The target is a HicB family protein from an unclassified Paenibacillus.

Target sequence (residues unprefixed): MTAQNNINELQFQVMIEGDAAENDFIAYIPALRLGARGETLAEVRENAKDLLLMELEARIRDGRGIPADNNAKMEMIQISLPVTK

Starting antibody Fv (heavy chain H:, light chain L:, each numbered sequentially): VH: EVQLQESGPSLVKPSQTLSLTCSVTGDSISFGFWSWIRKFPGNKLEYMGYISLDGKARYHPSLKSRISITRDTSKNQHYLQLSSVTTEDTATYYCANGLLSYWGEGTLVTVSA VL: DIVLTQSPATLSVTPGDSVSLSCRASQSVFKNLHWYQQKSHESPRLLIKYISELESGIPSRFSGSGSGTDFTLSINSVETEDFGMYFCQQQFVPPSTFGGGTKLEIK

Here is the predicted structure of the unmutated complex.
Amino acid sequence: MTAQNNINELQFQVMIEGDAAENDFIAYIPALRLGARGETLAEVRENAKDLLLMELEARIRDGRGIPADNNAKMEMIQISLPVTK
Amino acid sequence: EVQLQESGPSLVKPSQTLSLTCSVTGDSISFGFWSWIRKFPGNKLEYMGYISLDGKARYHPSLKSRISITRDTSKNQHYLQLSSVTTEDTATYYCANGLLSYWGEGTLVTVSA
Amino acid sequence: DIVLTQSPATLSVTPGDSVSLSCRASQSVFKNLHWYQQKSHESPRLLIKYISELESGIPSRFSGSGSGTDFTLSINSVETEDFGMYFCQQQFVPPSTFGGGTKLEIK
Repeated sequence: MTAQNNINELQFQVMIEGDAAENDFIAYIPALRLGARGETLAEVRENAKDLLLMELEARIRDGRGIPADNNAKMEMIQISLPVTK
Repeated sequence: EVQLQESGPSLVKPSQTLSLTCSVTGDSISFGFWSWIRKFPGNKLEYMGYISLDGKARYHPSLKSRISITRDTSKNQHYLQLSSVTTEDTATYYCANGLLSYWGEGTLVTVSA
Repeated sequence: DIVLTQSPATLSVTPGDSVSLSCRASQSVFKNLHWYQQKSHESPRLLIKYISELESGIPSRFSGSGSGTDFTLSINSVETEDFGMYFCQQQFVPPSTFGGGTKLEIK
């Protein structure tokens, strides 16, 4: 068995958009303002997770804080567009 | 200070498996991402893949059928195996962390009959 | 695979000159573009991450700029220790790829 595990369970918002027909998924991580890409939904999720972990490790090593994820929002914004035909 | 050092044979015959070790000091590999990169003659760099902190590896698609990246956390080492090598695999091999901010010294591996 | 085209292939300068090295991507790499220096018989060293973030310990005469597909590494007042190879790397579209490099050499 390994040494004692110290685990912080953290959650970050990830916006994923994709086109399975084109093998093109992009994940955006608001807390980092960074993105990842993958050919499948599963791959882009893993790439986004890896990016998060790599960046958090680097920030911790540099003595920087873990970025807050509480400023990200997903909203529906209503607009009115004149109908043209 | 994190330091990485590659070790392994400098000469490998075609069709054999190239096996390299990266020894890490100054940090535990259990809590990081660890990568392999190679530099071909003519200064072309290729990112080969990495092993994540949960032990799952990710590979360059062109190498996926013949590459393995593993680790031994009790020895603080991670490893590269590249099977079925050809002369085109002749390169200087580097290990690094996930964000490539720490690099090993590199080791030249020549694939020759 | 994303092709990163670096130009010029070789740049001959006198210490004190200011220079710019170009990296052009075959498609957008978002902000995931990094710069490395490799001197003779040494390992690559990370200079700049995410286009313009200077890595800790790197002199402030180095800077990065650009967006999307066109990126520039700038060195204000080149010093003798700066001669060597410079590579860009994208880490947005798997697989991660590197440019072919620019050699900075003494005139």

None of these binders has been made or tested, and all structures and binding effects are predictions.

## Round 1: CDR-H2 and CDR-L2

Relative to the starting design, H:Y50Q, H:L53S and L:Y50Q together make the predicted interaction weaker. Originally, H:Y50 hydrogen-bonds to target D50 and lies against M54, H:L53 meets target L53, and L:Y50 covers L34 while hydrogen-bonding to E55. The variant has no reliable pose. Smaller polar side chains plausibly sacrifice too much packing, though no single edit can be blamed.

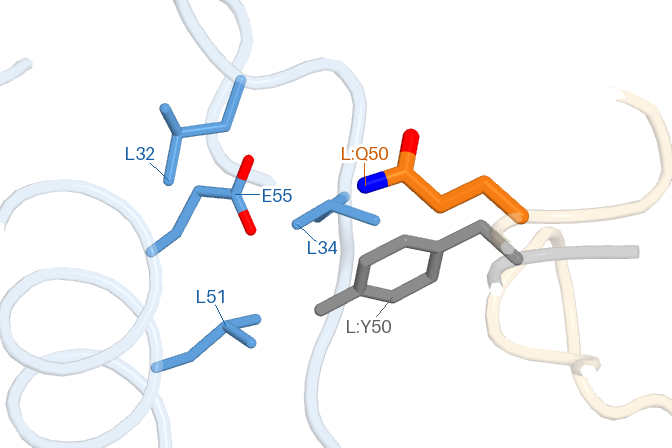
L:Y50Q is shown near target L32, L34, L51 and E55, with the old side chain gray, the new one orange and target residues blue. Throughout, dashed lines are the polar contacts of just the one model drawn; the text goes by what most predictions agree on, which may be fewer bonds.

## Round 2: CDR-L3

Against the incumbent, still the starting design, L:F92L likely ties on binding. Leucine keeps the contacts with G35 and A36 and the backbone hydrogen bond to R37, trading I26 for packing against R37. L:F30 picks up I26 but leaves L34 and G35. An aromatic ring seems dispensable here, but the incumbent keeps its phenylalanine.

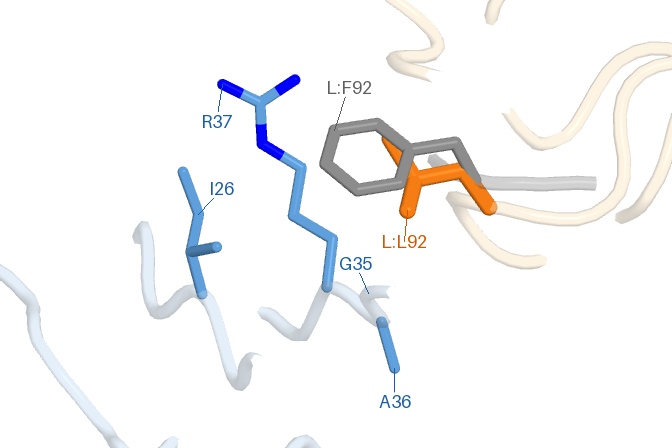
L:F92L is shown with target I26, G35, A36 and R37.

## Round 3: CDR-H3

The H:G98R substitution reduces predicted affinity for the target and is dropped. The glycine only grazes M54, and the arginine variant cannot be placed reliably. A long, charged side chain may not fit beside the target helix, or the loop may need glycine's backbone freedom.

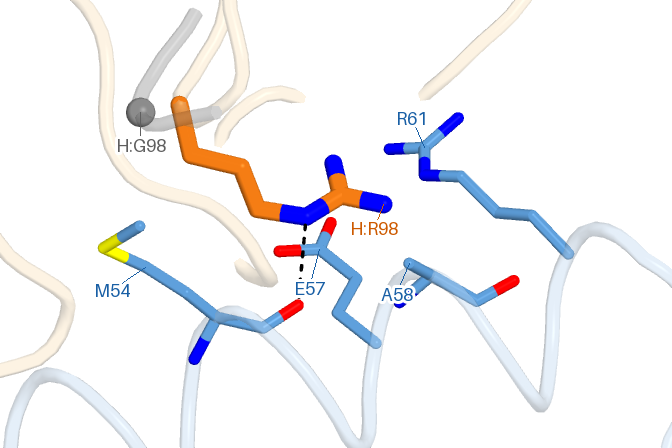
H:G98R is shown with target M54, E57, A58 and R61.

## Round 4: CDR-H2, CDR-H3 and CDR-L2

What H:S52G, H:L99I and L:Y50D produce is weaker predicted binding, so the incumbent stays. H:S52 has no lasting target contact, whereas H:L99 rests on M54 and L:Y50 on L34 and E55. The new pose is uncertain. Aspartate beside E55 would swap a hydrogen bond for charge repulsion, one possible cause among these edits.

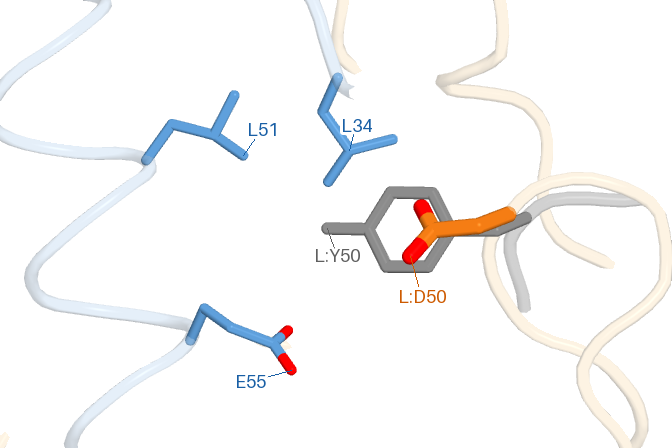
L:Y50D is shown with target L34, L51 and E55.

## Round 5: CDR-H2 and CDR-H3

When H:Y50V and H:G98L are introduced, the complex is predicted to be weaker, and both are discarded. No dependable pose emerges. Valine cannot reproduce the tyrosine's hydrogen bond to D50, and leucine adds bulk where glycine skims M54. Either could account for the loss.

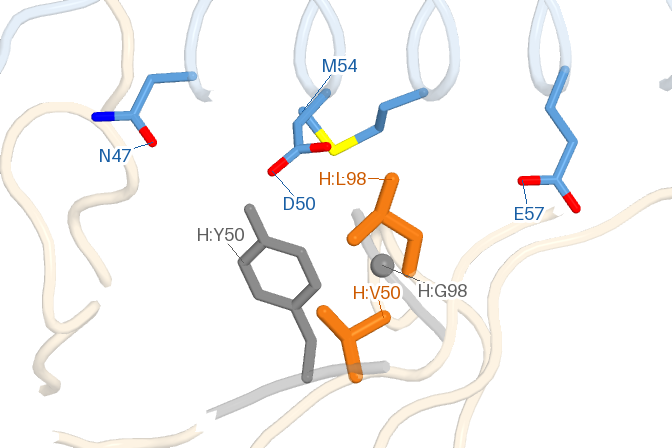
H:Y50V and H:G98L are shown with target N47, D50, M54 and E57.

## Round 6: Around target M54

Against the target, the form with H:Y50T, H:G98Y and H:L99M is expected to perform worse than the incumbent, which stays. The original residues all border M54, and their replacements yield no trustworthy pose. Threonine has a hydroxyl but lacks tyrosine's reach toward D50, while a ring at H:98 may crowd the helix.

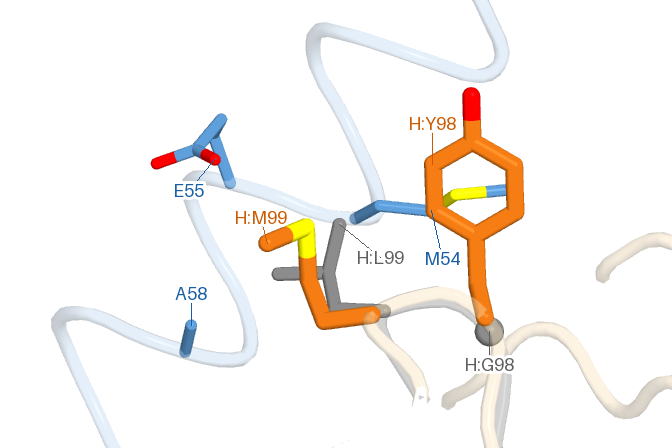
H:L99M and H:G98Y are overlaid on the earlier design's pose, with target M54, E55 and A58.

## Round 7: CDR-H1

Relative to the incumbent, H:D27W makes the predicted interaction neither stronger nor weaker. Aspartate forms a salt bridge with R61 but sits close to the like-charged E57. Tryptophan lies against both and hydrogen-bonds to E57. New packing and relief from repulsion may just offset the lost salt bridge. The edit is not kept.

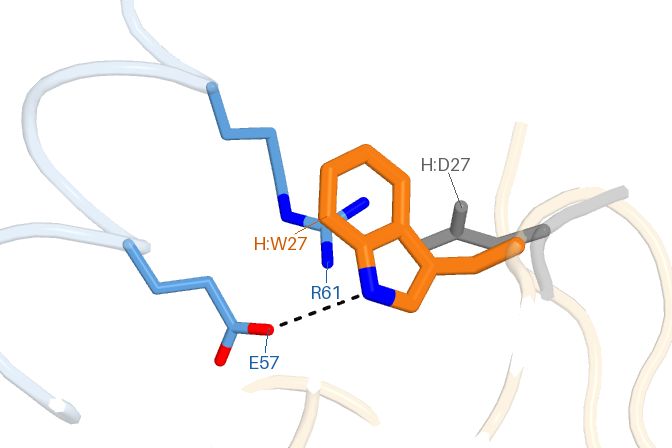
H:D27W is shown with target E57 and R61.

## Round 8: CDR-H2, CDR-L1 and CDR-L2

Against the incumbent, the combination of H:R58G, L:K31Q and L:Y50M likely loses on binding and is set aside. Its pose is unresolved. Glycine cannot replace the salt bridges from H:R58 to E46 and D50 or its hydrogen bond to N47, and methionine lacks the hydroxyl L:Y50 offers E55. L:K31 only brushes R33, so it has less to lose.

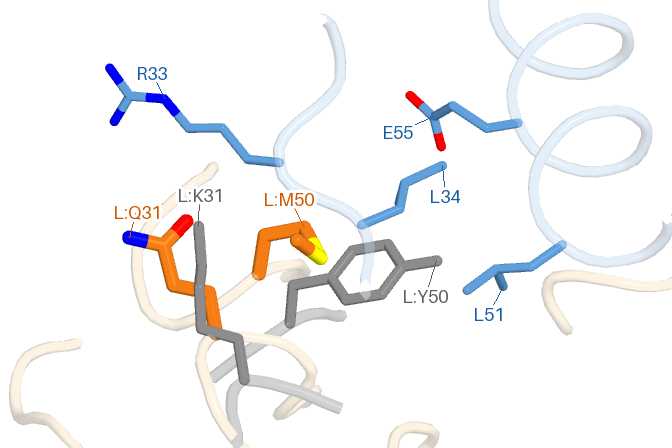
L:Y50M and L:K31Q are shown with target R33, L34, L51 and E55.

## Round 9: CDR-L1 and CDR-L2

The paired L:K31N and L:Y50H substitutions are neutral with respect to predicted affinity, and neither is retained. Asparagine turns a glancing contact with R33 into packing and a hydrogen bond to its backbone. Histidine hardly reaches L34 and E55, which tyrosine engages. Elsewhere, L:Q91 meets L51, while L:E55 approaches the like-charged D62. Gains and losses appear to cancel.

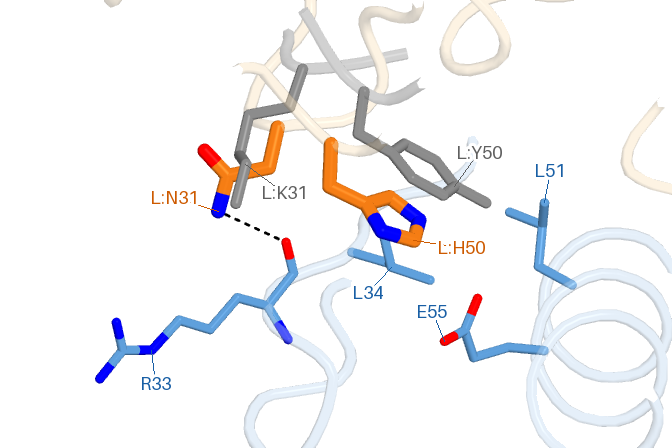
L:Y50H and L:K31N are shown with target R33, L34, L51 and E55.

## Round 10: CDR-H1, CDR-L1 and light framework

What H:F33N, L:K31E and L:K49E produce is weaker modelled binding, leaving the incumbent in place. The glutamates could in principle complement R33 and R64, near the original lysines, but no reliable pose supports this. Asparagine meanwhile removes the ring that spans D50, L53 and M54, a plausible cost.

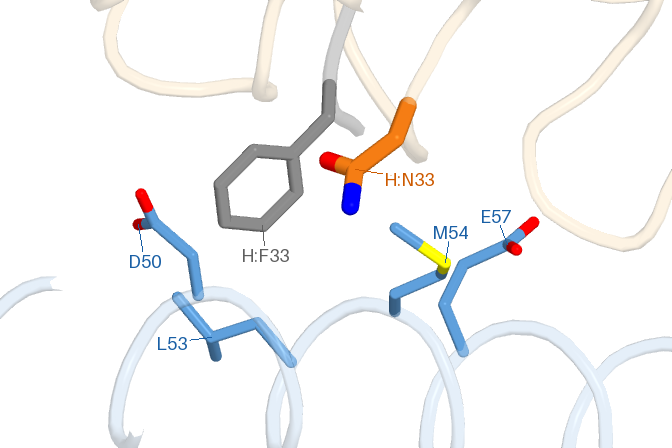
H:F33N is shown with target D50, L53, M54 and E57.

## Round 11: CDR-H1

When H:D27Q and H:F33D are introduced, the predicted complex is weaker, so neither is adopted. The pose is again uncertain. Glutamine gives up the charge that pairs with R61, and aspartate puts an acid on a hydrophobic patch flanked by D50 and E57. Both polar replacements of H:F33 accompany losses, though neither comes alone.

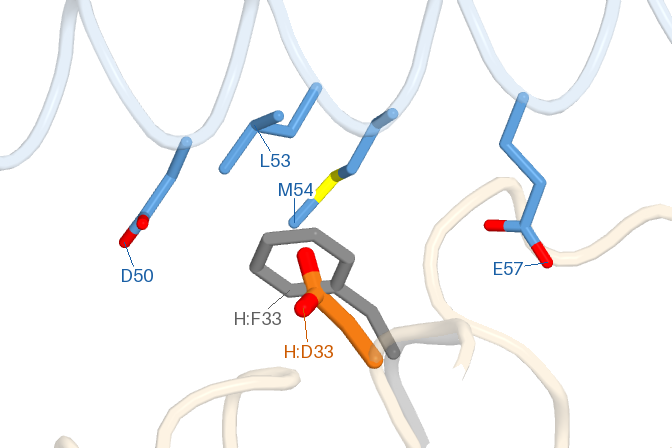
H:F33D is overlaid on the earlier design's pose, with target D50, L53, M54 and E57.

## Round 12: CDR-H3, CDR-L1 and CDR-L3

Against the target, the form with H:G98F, L:F30Y and L:V93D is predicted to perform worse than the incumbent and is dropped. Originally L:F30 covers Y28, L34 and G35, and L:V93 leans on R37. The variant has no dependable pose. Every enlargement of H:G98 so far accompanies a loss, making it a suspect without clearing the other edits.

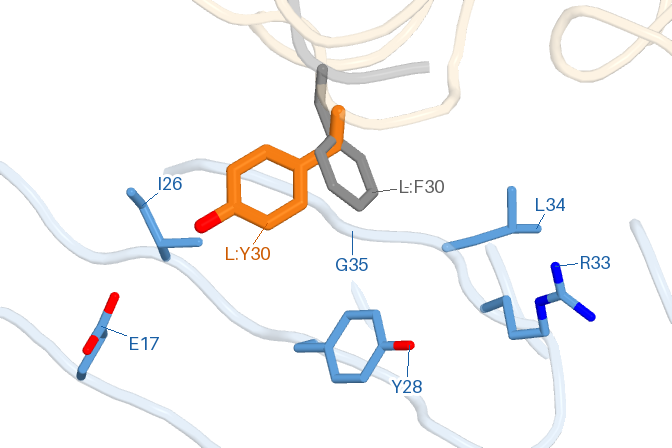
L:F30Y is shown with target E17, I26, Y28, R33, L34 and G35.

## Round 13: CDR-H1 and CDR-H2

Relative to the incumbent, H:G32M and H:R58K together make the predicted interaction stronger. Where glycine only skims E57, methionine lies against L53 and E57, with a backbone hydrogen bond to the latter. Lysine preserves arginine's links to E46, D50 and N47 and adds packing on E46, while H:L53 loses its target contact. Broader coverage of the helix may explain the gain, and both edits enter the new incumbent.

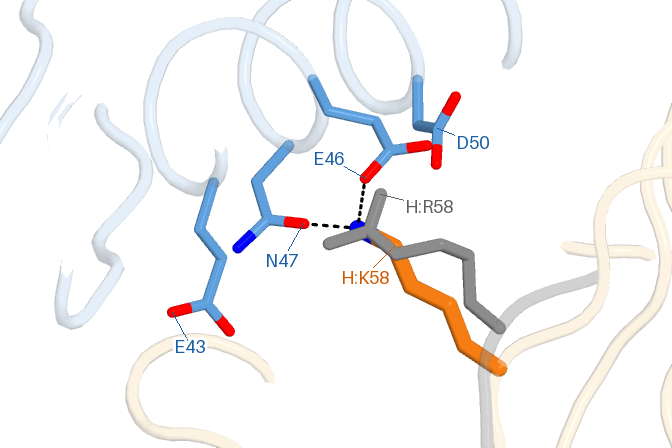
H:R58K is shown with target E43, E46, N47 and D50.

## Round 14: CDR-L1

Against the incumbent, L:N32Q likely wins on binding by a wide margin and is carried forward. Glutamine keeps asparagine's hydrogen bond to the G35 backbone and also packs against L34. Nearby, L:Q27 gains a hydrogen bond to R37, and L:P94 settles against that arginine. The extra methylene appears to improve the fit along the target strand while preserving the amide.

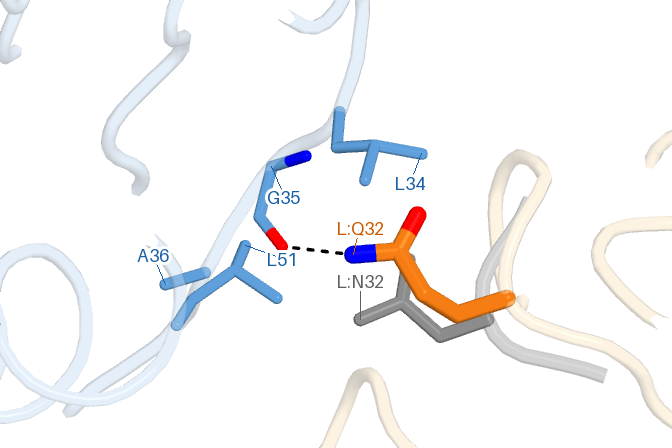
L:N32Q is shown with target L34, G35, A36 and L51.

## Round 15: CDR-H2

The H:S52R substitution is neutral with respect to predicted affinity, and the incumbent stands. Serine makes no persistent contact, whereas arginine forms salt bridges with E46 and D50. The contacts alone do not explain the tie, although H:K58 already serves these acids and another cation may add little.

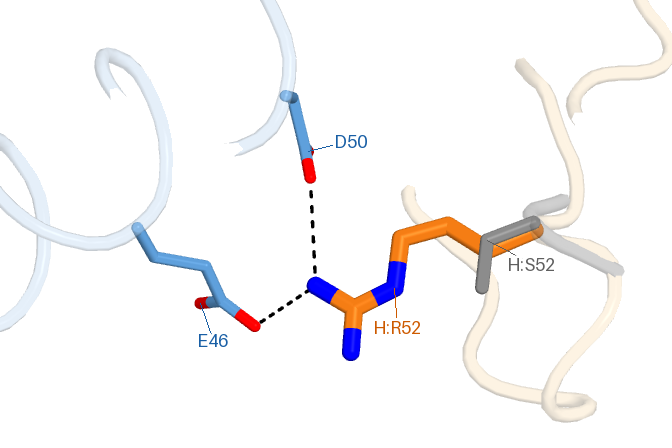
H:S52R is shown with target E46 and D50.

## Round 16: CDR-H1, CDR-L1 and CDR-L2

What H:F31Y, L:F30W and L:Y50W produce is essentially unaltered predicted binding, so none is kept. Tyrosine at H:31 largely loses phenylalanine's packing on E57 and R61. L:W30 trades L34 for I26, while L:W50 adds L51 and retains the E55 hydrogen bond. L:K49 gains a salt bridge to E55, but L:E53 also nears that acid. Larger rings seem to redistribute contacts without net benefit.

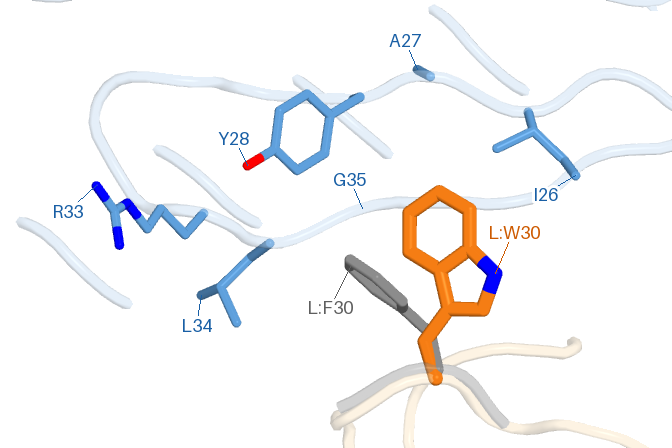
L:F30W is shown with target I26, A27, Y28, R33, L34 and G35.

## Round 17: CDR-H1, CDR-H2 and CDR-L3

When H:F31S, H:S52R and L:V93T are introduced, the predicted complex is tighter, and all three join the incumbent. Serine mostly withdraws from E57 and R61, while H:M32 and H:D27 engage R61. H:R52 packs and pairs with E46 and D50, as H:K56 releases E46 and H:Y50 leaves M54. Threonine keeps valine's packing on R37 and adds a hydrogen bond. Since H:S52R alone ties, the gain probably depends on the other edits or the combination.

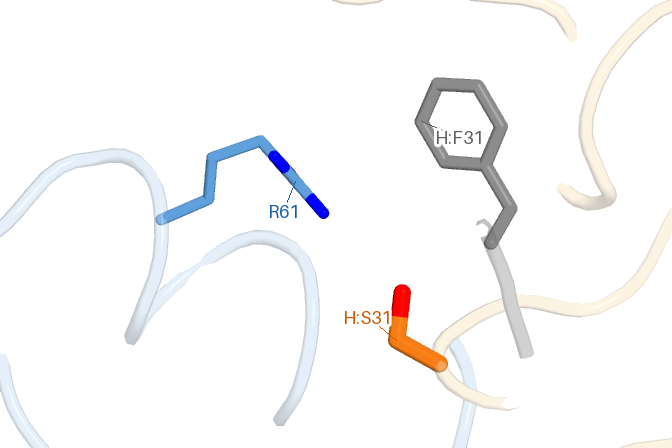
H:F31S is shown with target R61, with the old binder overlaid on the new pose.

## Round 18: CDR-L1 and CDR-L3

Against the target, the form with L:F30L and L:P95L is expected to perform on a par with the incumbent, which is retained. Leucine at L:30 keeps Y28 but loses L34 and G35, and L:95 makes no lasting contact either way. L:P94 leaves R37. Heavy-chain shifts, including renewed packing of H:Y50 on M54, may compensate.

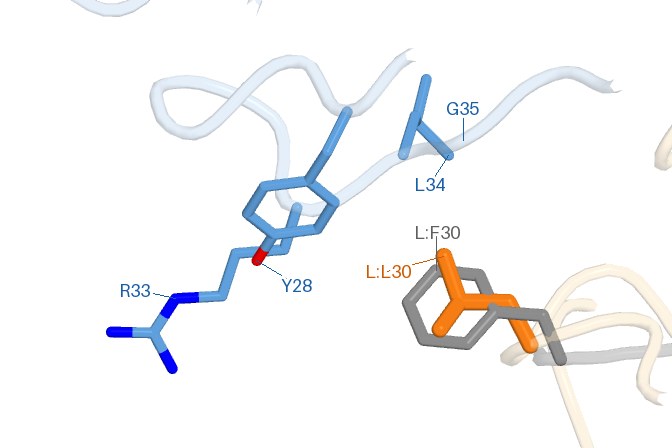
L:F30L is shown with target Y28, R33, L34 and G35.

## The final design

The best design is that of round 17, carrying H:F31S, H:G32M, H:S52R, H:R58K, L:N32Q and L:V93T. It is predicted to bind far better than the start, with a confidently modelled interface.

Final sequence: VH: EVQLQESGPSLVKPSQTLSLTCSVTGDSISSMFWSWIRKFPGNKLEYMGYIRLDGKAKYHPSLKSRISITRDTSKNQHYLQLSSVTTEDTATYYCANGLLSYWGEGTLVTVSA VL: DIVLTQSPATLSVTPGDSVSLSCRASQSVFKQLHWYQQKSHESPRLLIKYISELESGIPSRFSGSGSGTDFTLSINSVETEDFGMYFCQQQFTPPSTFGGGTKLEIK

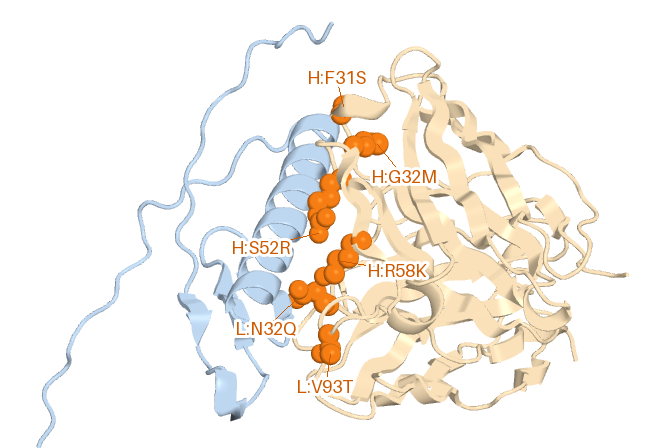
The final complex shows the target in pale blue and the binder in pale orange, with side chains that differ from the start as orange spheres.

## What the target wants

Along the target helix, the predictions favor cations at the acidic end and hydrophobic side chains in the middle. In the final model, H:R52 pairs with E46 and D50, H:K58 reaches E43 and N47, and H:Y50 hydrogen-bonds to D50. H:F33 and H:L99 cover M54, and H:M32 lies across E57 and R61.

Along the strand, they favor packing combined with hydrogen bonds. Glutamine at L:32, bridging L34 and the G35 backbone, gives the clearest single gain. L:F30 and L:F92 supply hydrophobic surface, with leucine tolerated, while L:Q27 and L:T93 hydrogen-bond to R37. L:50 suits a ring between L34 and E55.

The predictions argue against enlarging H:G98. Less certainly, because these edits come in groups, they disfavor polar replacements for H:F33, loss of the ring at H:50 or L:50, and removal of the charge at H:58.